The binder covered a surface of strands and adjoining loops on the cyanophage baseplate Pam3 plug gp18 domain-containing protein, formed mainly by the N-terminal stretch and the C-terminal part of the sequence below, which may be a single domain. All structures and binding outcomes were predicted by computer, and none was measured.

Target sequence: MGISTIPLRAIASQSVNVILAGQPCTIDLRQRGGRQYLSLSLNGTPICQGVLLVNRSAIVRAAYTGFIGDIAVIDTQGDDAPEYTGWGTRWFLAFNDAV

Starting binder, a 121-residue nanobody: QVQLQESGGGLVQPGGSLRLSCAASGRTSSRDPMSWFRQAPGKEREFVAVALHLEGATFYADSVQGRFTVSRDDAKNTVYLQMNSLKPEDTAVYYCAILVITPNFEPSQYWGQGTQVTVSS

Folding the sequences together gives this model.
Amino acid sequence: MGISTIPLRAIASQSVNVILAGQPCTIDLRQRGGRQYLSLSLNGTPICQGVLLVNRSAIVRAAYTGFIGDIAVIDTQGDDAPEYTGWGTRWFLAFNDAV
Amino acid sequence: QVQLQESGGGLVQPGGSLRLSCAASGRTSSRDPMSWFRQAPGKEREFVAVALHLEGATFYADSVQGRFTVSRDDAKNTVYLQMNSLKPEDTAVYYCAILVITPNFEPSQYWGQGTQVTVSS
Repeated sequence: MGISTIPLRAIASQSVNVILAGQPCTIDLRQRGGRQYLSLSLNGTPICQGVLLVNRSAIVRAAYTGFIGDIAVIDTQGDDAPEYTGWGTRWFLAFNDAV
Repeated sequence: QVQLQESGGGLVQPGGSLRLSCAASGRTSSRDPMSWFRQAPGKEREFVAVALHLEGATFYADSVQGRFTVSRDDAKNTVYLQMNSLKPEDTAVYYCAILVITPNFEPSQYWGQGTQVTVSS
């Protein structure tokens, strides 16, 4: 139980396979119009698609059957939306398994 | 609160090596990201490296990639920075940082007092 940070590379688009609280997940990040959008799949099943990333907003939000926890972007230096060059330094993608 | 204690700084010649350590205590977890930053005189503090808990992932600034290695000992809640092939431009105060995130996604970043690294002939 606790908060973890999801490893992201400082690149414009990426697909990351990660195990979150025992759940095999794929996180897709896409750049569009200067903004980062996130899609999350669990065991190949979409949980959310094309969510605009903003600071400290829980991404899954509602209790969705089949996904344990929630994800949010953390800006360590302000209250700004993430820029891909700052993944891992200024902005982090956090996972809370206790939601 | 969280306290960070850096050690291992010093004077070294170009091409030399140093190993920095940073021990964290207080309300922290082995899941909390631990980072190294540095600040040279007259310059802004810049990112050097970060060690994450998940998958043991590490990331580096381009300027140190291949020369520096960050690692952590979760049992001791300690992060290390192995600095090899040191150059005069690596001269700086090196700071350890830890990012603590609450369950409501509220971040707090804590900093050590810094340790001086000087690379000079």

Numbering runs sequentially along each chain rather than following an antibody scheme. Each round modified the parent sequence, meaning the best design up to that point. Substitutions were always in the binder, and the residues they contacted were the target's.

Round 1 put valine in place of both Leu52 (CDR2) and Ile101 (CDR3), and came out behind in the prediction. Position 52 moved from the target's Pro7 to Thr5, while Val101 still lay against Ile3 and Ile74. The binder's Arg31 also lost Gly2. Shorter side chains may have filled the interface less well.

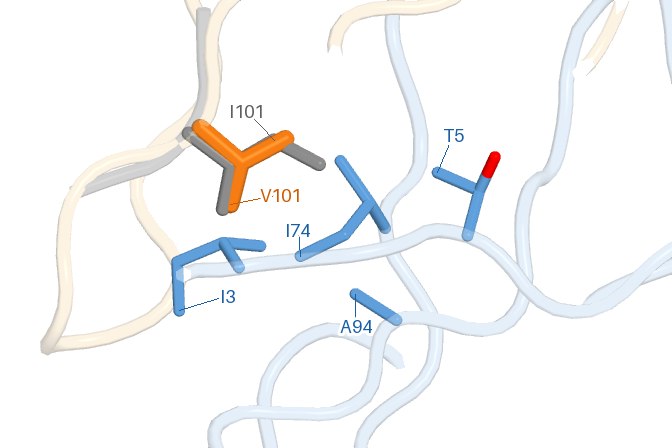
Valine in place of Ile101 near target Ile3, Thr5 and Ile74, with the old side chain gray, the new one orange and target residues blue. The close-ups each come from a single predicted structure, whose polar contacts are dashed; the text goes by what most predictions agree on, which may be fewer bonds.

With alanine in place of Arg31 (CDR1) and phenylalanine in place of Thr102 (CDR3), round 2 was less likely to bind, by the model. Arginine had rested on Gly2 and Ile3 and hydrogen-bonded to Ser4, whereas alanine hardly reached the target. Position 102 only grazed Ile3 either way, so losing arginine seemed the likelier cause.

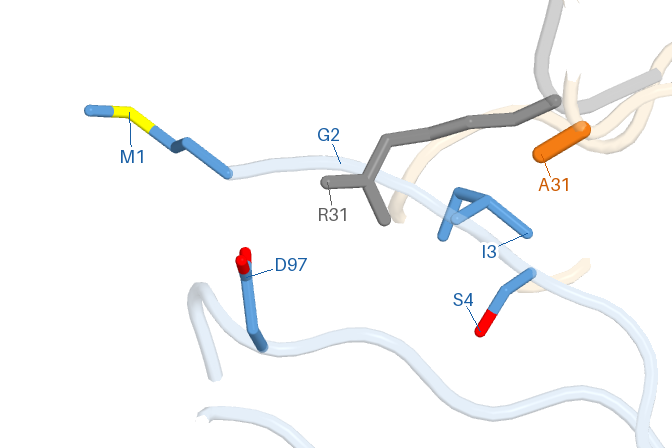
Alanine in place of Arg31, with target Gly2, Ile3, Ser4 and Asp97.

Round 3, tryptophan in place of Phe105 (CDR3), came out ahead in the prediction. The larger ring kept the contacts with Ile71, Ala72, Ile74, Ala94 and Asn96 and extended to Arg56 and Asp70. It probably covered this largely nonpolar strand surface more fully. This variant became the parent sequence.

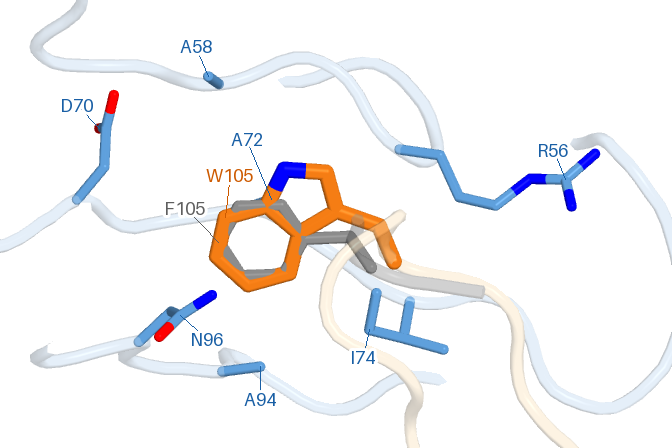
Tryptophan in place of Phe105, with target Arg56, Asp70, Ala72, Ile74 and Ala94.

Round 4 combined isoleucine in place of Val50 with arginine in place of both Glu55 and Leu99, and fell far behind in the prediction. No reliable complex emerged. The two CDR2 positions had been peripheral, but Leu99 in CDR3 had sat against Thr76 and Phe92, where burying a charge could be costly.

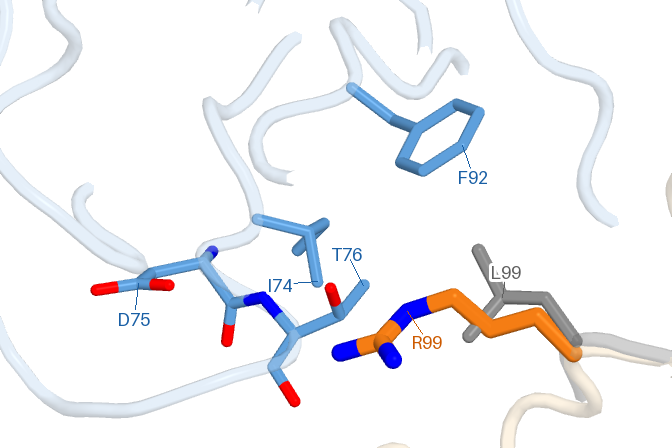
Arginine in place of Leu99, overlaid on the parent's pose near target Thr76 and Phe92.

Glutamate in place of Arg31, glutamine in place of Ile101 and aspartate in place of Glu106 made round 5 far less likely to bind, by the model. Its placement was uncertain. In this parent sequence, Arg31 formed a salt bridge with the target's Asp97, and Glu106 one with Arg56. Reversing the first charge, shortening the second side chain and bringing a polar group against Ile3 and Ile74 could each have contributed.

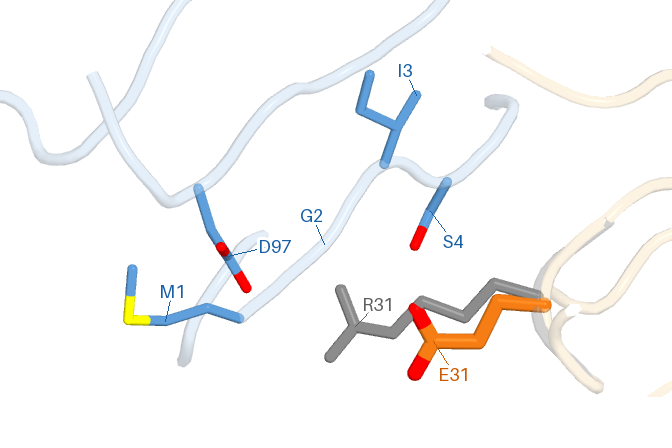
Glutamate in place of Arg31, overlaid on the parent's pose near target Gly2, Ile3 and Asp97.

In round 6, tyrosine in place of Pro33 (CDR1) left the design far behind in the prediction, with no dependable binding position. Proline had nestled against Thr5. Tyrosine may have been too bulky there, or the loop may have needed proline's rigidity.

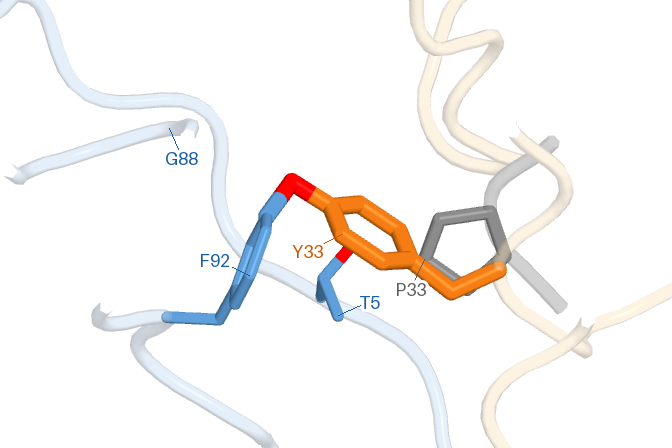
Tyrosine in place of Pro33, with target Thr5, Gly88 and Phe92.

Phenylalanine in place of Leu54 (CDR2) was less likely to bind, by the model, in round 7. Leucine had fitted against Ser4, Ile6 and Pro7, but the ring kept no consistent contact. Shape apparently mattered here as well as hydrophobicity.

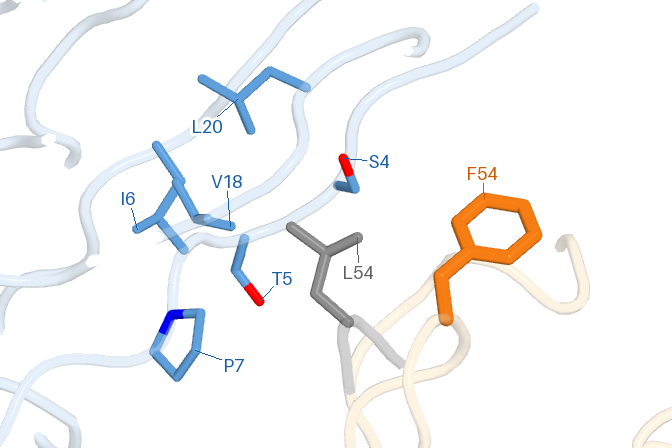
Phenylalanine in place of Leu54, with target Ser4, Ile6 and Pro7.

Round 8 put leucine in place of Pro103 (CDR3) and finished about level in the prediction. Proline had only brushed Ile3 and Asn96, while leucine settled on Gly2 and Ile3. The added contact brought no clear benefit, and proline stayed.

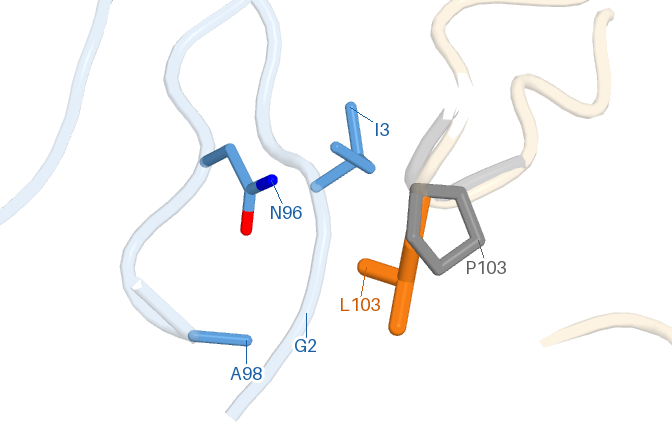
Leucine in place of Pro103, with target Gly2, Ile3 and Asn96.

By the model, round 9, with aspartate in place of Phe59 (CDR2) and phenylalanine in place of Leu99, was far less likely to bind. The complex could not be placed reliably. Aspartate removed a ring that had covered Pro7, Leu8 and Arg9, and position 99 gained bulk beside Thr76 and Phe92. Their effects could not be separated.

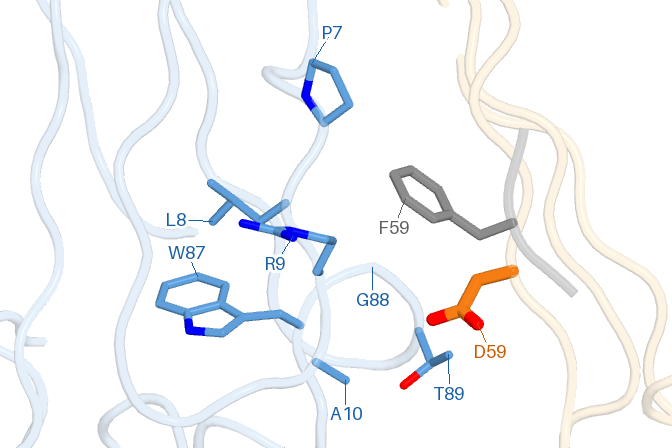
Aspartate in place of Phe59, with target Pro7, Leu8, Arg9 and Trp87.

Phenylalanine in place of Glu106 (CDR3) left the prediction essentially unchanged in round 10. The salt bridge to the target's Arg56 gave way to ring packing against the same residue, suggesting that one could stand in for the other. Glutamate was retained.

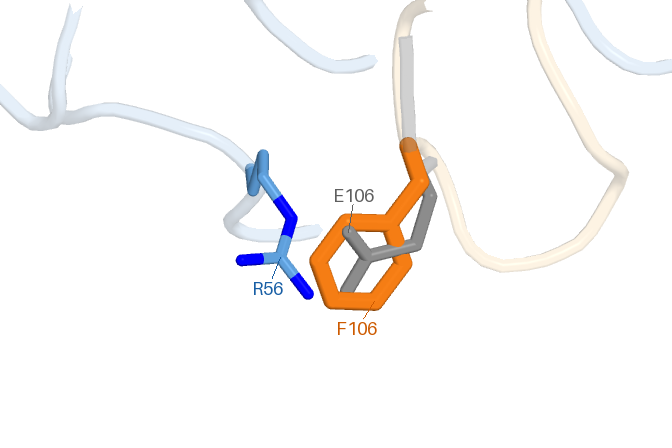
Phenylalanine in place of Glu106, with target Arg56.

Round 11 brought glycine in place of Val50, methionine in place of Leu54 and tyrosine in place of Leu99, and came out behind in the prediction. Gly50 had no stable contact, Met54 kept only Pro7, and Tyr99 still met Thr76 and Phe92. Elsewhere, the binder's Leu52 gained Thr5 and Phe92, but Arg31 lost its salt bridge and Phe59 traded Pro7 for Gly88, suggesting a less favorable seating overall.

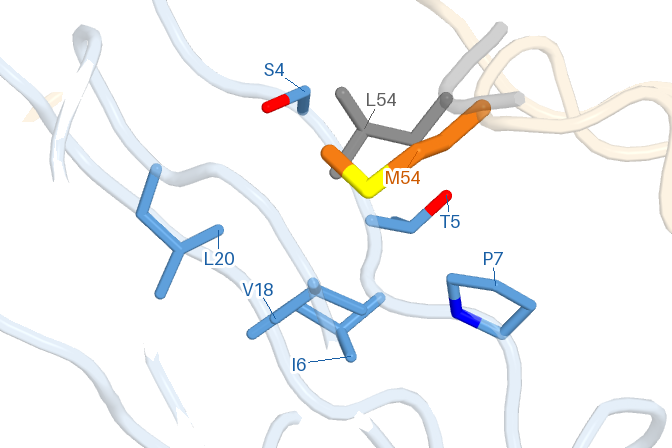
Methionine in place of Leu54, with target Ser4, Ile6 and Pro7.

Isoleucine in place of Phe59 and valine in place of Pro107 (CDR3) made round 12 less likely to bind, by the model. Ile59 merely skimmed Leu8 and Gly88, whereas Val107 preserved proline's contacts with Ile74 and Thr76. Lost packing at 59 was a plausible cause, as was a looser CDR3.

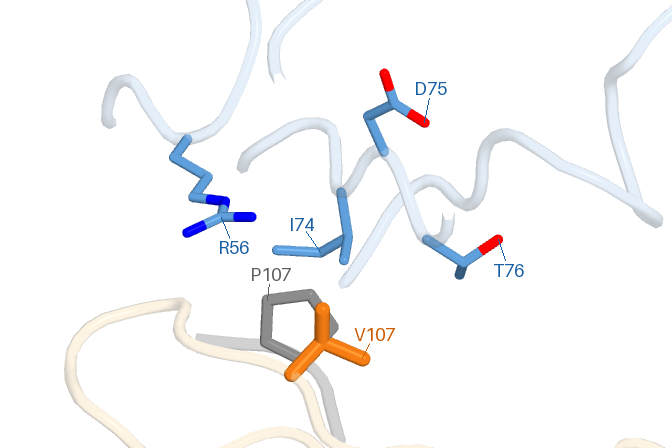
Valine in place of Pro107, with target Ile74 and Thr76.

Round 13, with isoleucine in place of Leu52 and glycine in place of Ile101, ended far behind in the prediction and gave no trustworthy complex. Glycine removed the side chain lying on Ile3 and Ile74, while isoleucine changed the branching beside Pro7. As in round 1, the two positions changed together, so neither could be singled out.

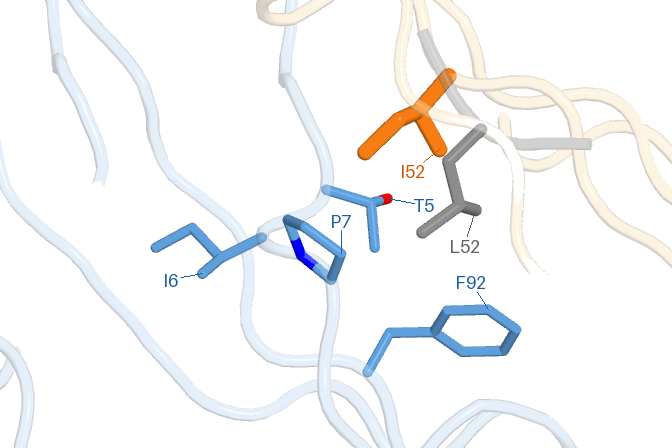
Isoleucine in place of Leu52, with target Thr5, Ile6 and Pro7.

Leucine in place of Glu55 and asparagine in place of Gly56, both in CDR2, made round 14 more likely to bind, by the model. Glutamate had only grazed Asn17, Val18 and Ile19. Leucine lay against Pro7 and Val18, and the binder's Leu54 also reached Val18. Position 56 made no lasting contact either way. The new nonpolar packing offered an explanation, although asparagine could have altered the loop. Both substitutions entered the parent sequence.

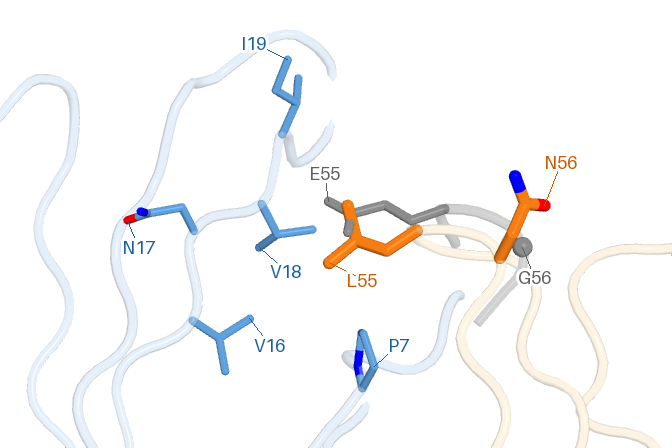
Leucine in place of Glu55 and asparagine in place of Gly56, with target Pro7, Asn17, Val18 and Ile19.

Round 15 put methionine in place of Phe59, tyrosine in place of Glu106 and threonine in place of Gln109 (CDR3), and came out ahead in the prediction. Position 59 shifted from Pro7, Leu8 and Arg9 to the loop at Trp87 and Gly88. Glu106 had by then been only marginally in contact with Arg56, whereas tyrosine both packed against it and formed a hydrogen bond. Position 109 gave up a faint contact with Thr76. All three were carried forward, with their individual contributions unresolved.

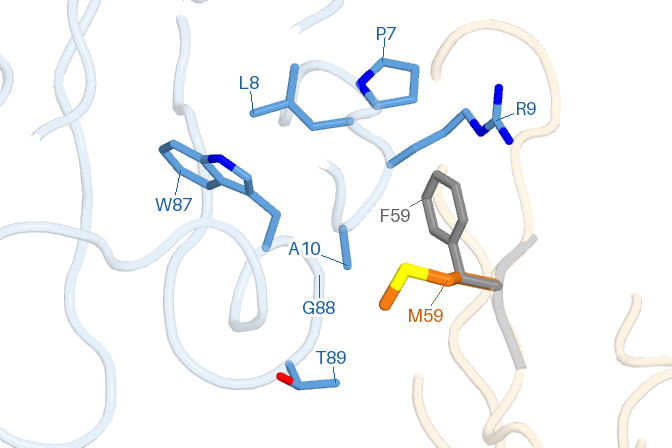
Methionine in place of Phe59, with target Pro7, Leu8, Arg9, Trp87 and Gly88.

In round 16, isoleucine in place of Leu54 was about as likely to bind as the parent sequence, by the model. It met the same Ser4, Ile6 and Pro7, consistent with a site suited to branched aliphatic side chains. Leucine remained.

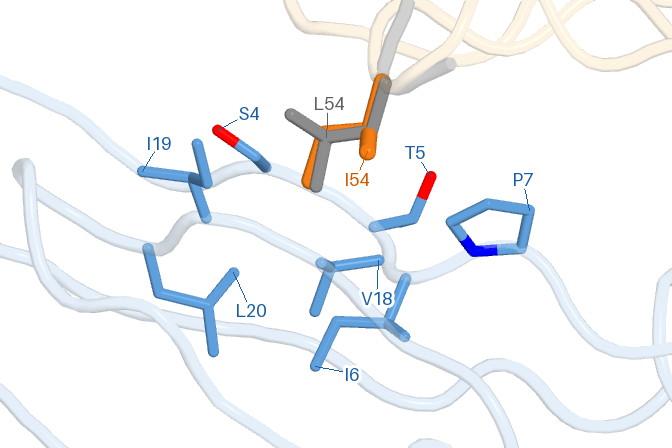
Isoleucine in place of Leu54, with target Ser4, Ile6 and Pro7.

Tryptophan in place of Tyr106 roughly tied in the prediction in round 17. It lost the hydrogen bond but still lay against Arg56, perhaps compensating with its broader ring. Tyrosine was kept.

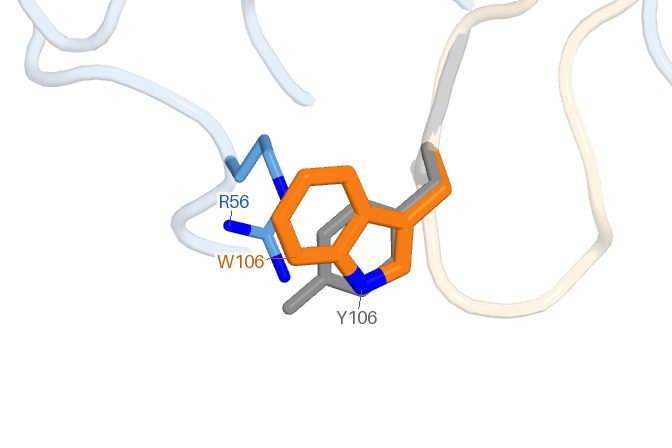
Tryptophan in place of Tyr106, with target Arg56.

With leucine in place of Pro103 and valine in place of Trp105, round 18 was far less likely to bind, by the model, and had no well-defined placement. In the parent sequence, Pro103's backbone hydrogen-bonded to Asn96, and Trp105 spanned the strands around Ala72, Ile74 and Ala94. Leu103 alone had been neutral in an earlier parent, pointing to the loss of the large ring as the probable cause.

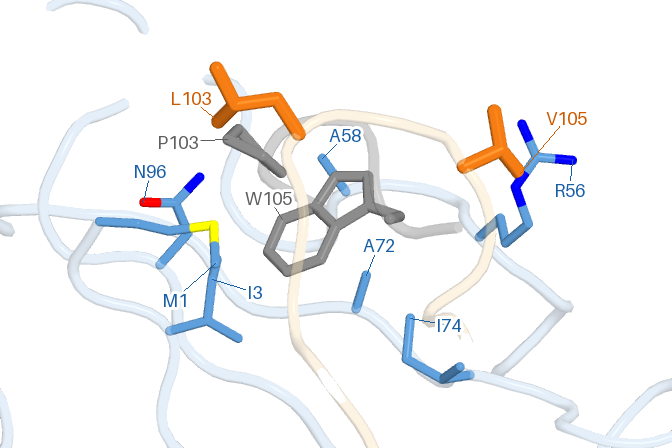
Valine in place of Trp105 and leucine in place of Pro103, overlaid on the parent's pose near target Ile3, Ala72, Ile74 and Asn96.

Round 19, lysine in place of Ala57 (CDR2) and threonine in place of Tyr106, came out behind in the prediction. Lys57 still touched Pro7, and Thr106 kept a hydrogen bond to Arg56 but lost the packing. Either the missing ring or a charge beside Pro7 could have been responsible.

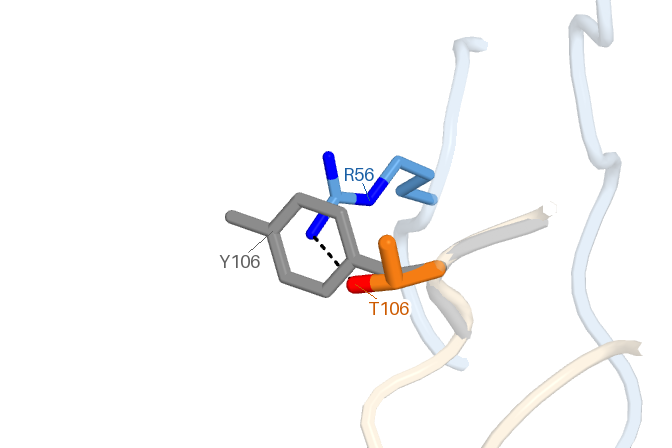
Threonine in place of Tyr106, with target Arg56.

The best design overall came from round 15 and carried Leu55, Asn56, Met59, Trp105, Tyr106 and Thr109. It was far ahead of the starting nanobody in the prediction, and its interface was modelled with confidence.

Final sequence: QVQLQESGGGLVQPGGSLRLSCAASGRTSSRDPMSWFRQAPGKEREFVAVALHLLNATMYADSVQGRFTVSRDDAKNTVYLQMNSLKPEDTAVYYCAILVITPNWYPSTYWGQGTQVTVSS

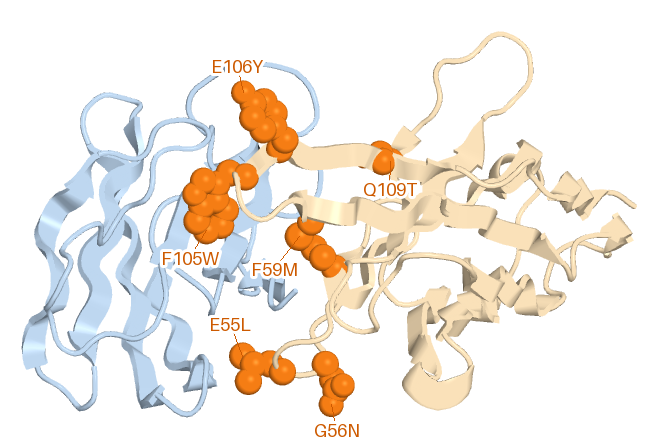
The whole final complex, with the target pale blue, the binder pale orange and side chains that differ from the start as orange spheres.

For this target, the predictions favored broad nonpolar coverage with a few polar contacts. The clearest preference was a large aromatic at binder position 105, with tryptophan lying over the target's Ala72, Ile74 and Ala94. Beside it, the binder's Leu99, Ile101 and Pro107 covered Ile3, Ile74, Thr76 and Phe92. An aromatic at 106 suited the target's Arg56, and a salt bridge there appeared dispensable.

Around the target's N-terminal stretch, the predictions favored keeping Arg31 near Gly2 and Asp97, Pro33 against Thr5, and leucine or isoleucine at 54. Leucines at 52 and 55 covered Pro7, the latter also reaching Val18, and Met59 met Trp87 and Gly88, though these three were never tested alone. The clearest things to avoid were tyrosine at 33 and phenylalanine at 54. Combined substitutions also argued, less directly, against small side chains at 101 or 105, losing arginine at 31, and charges at 59 or 99.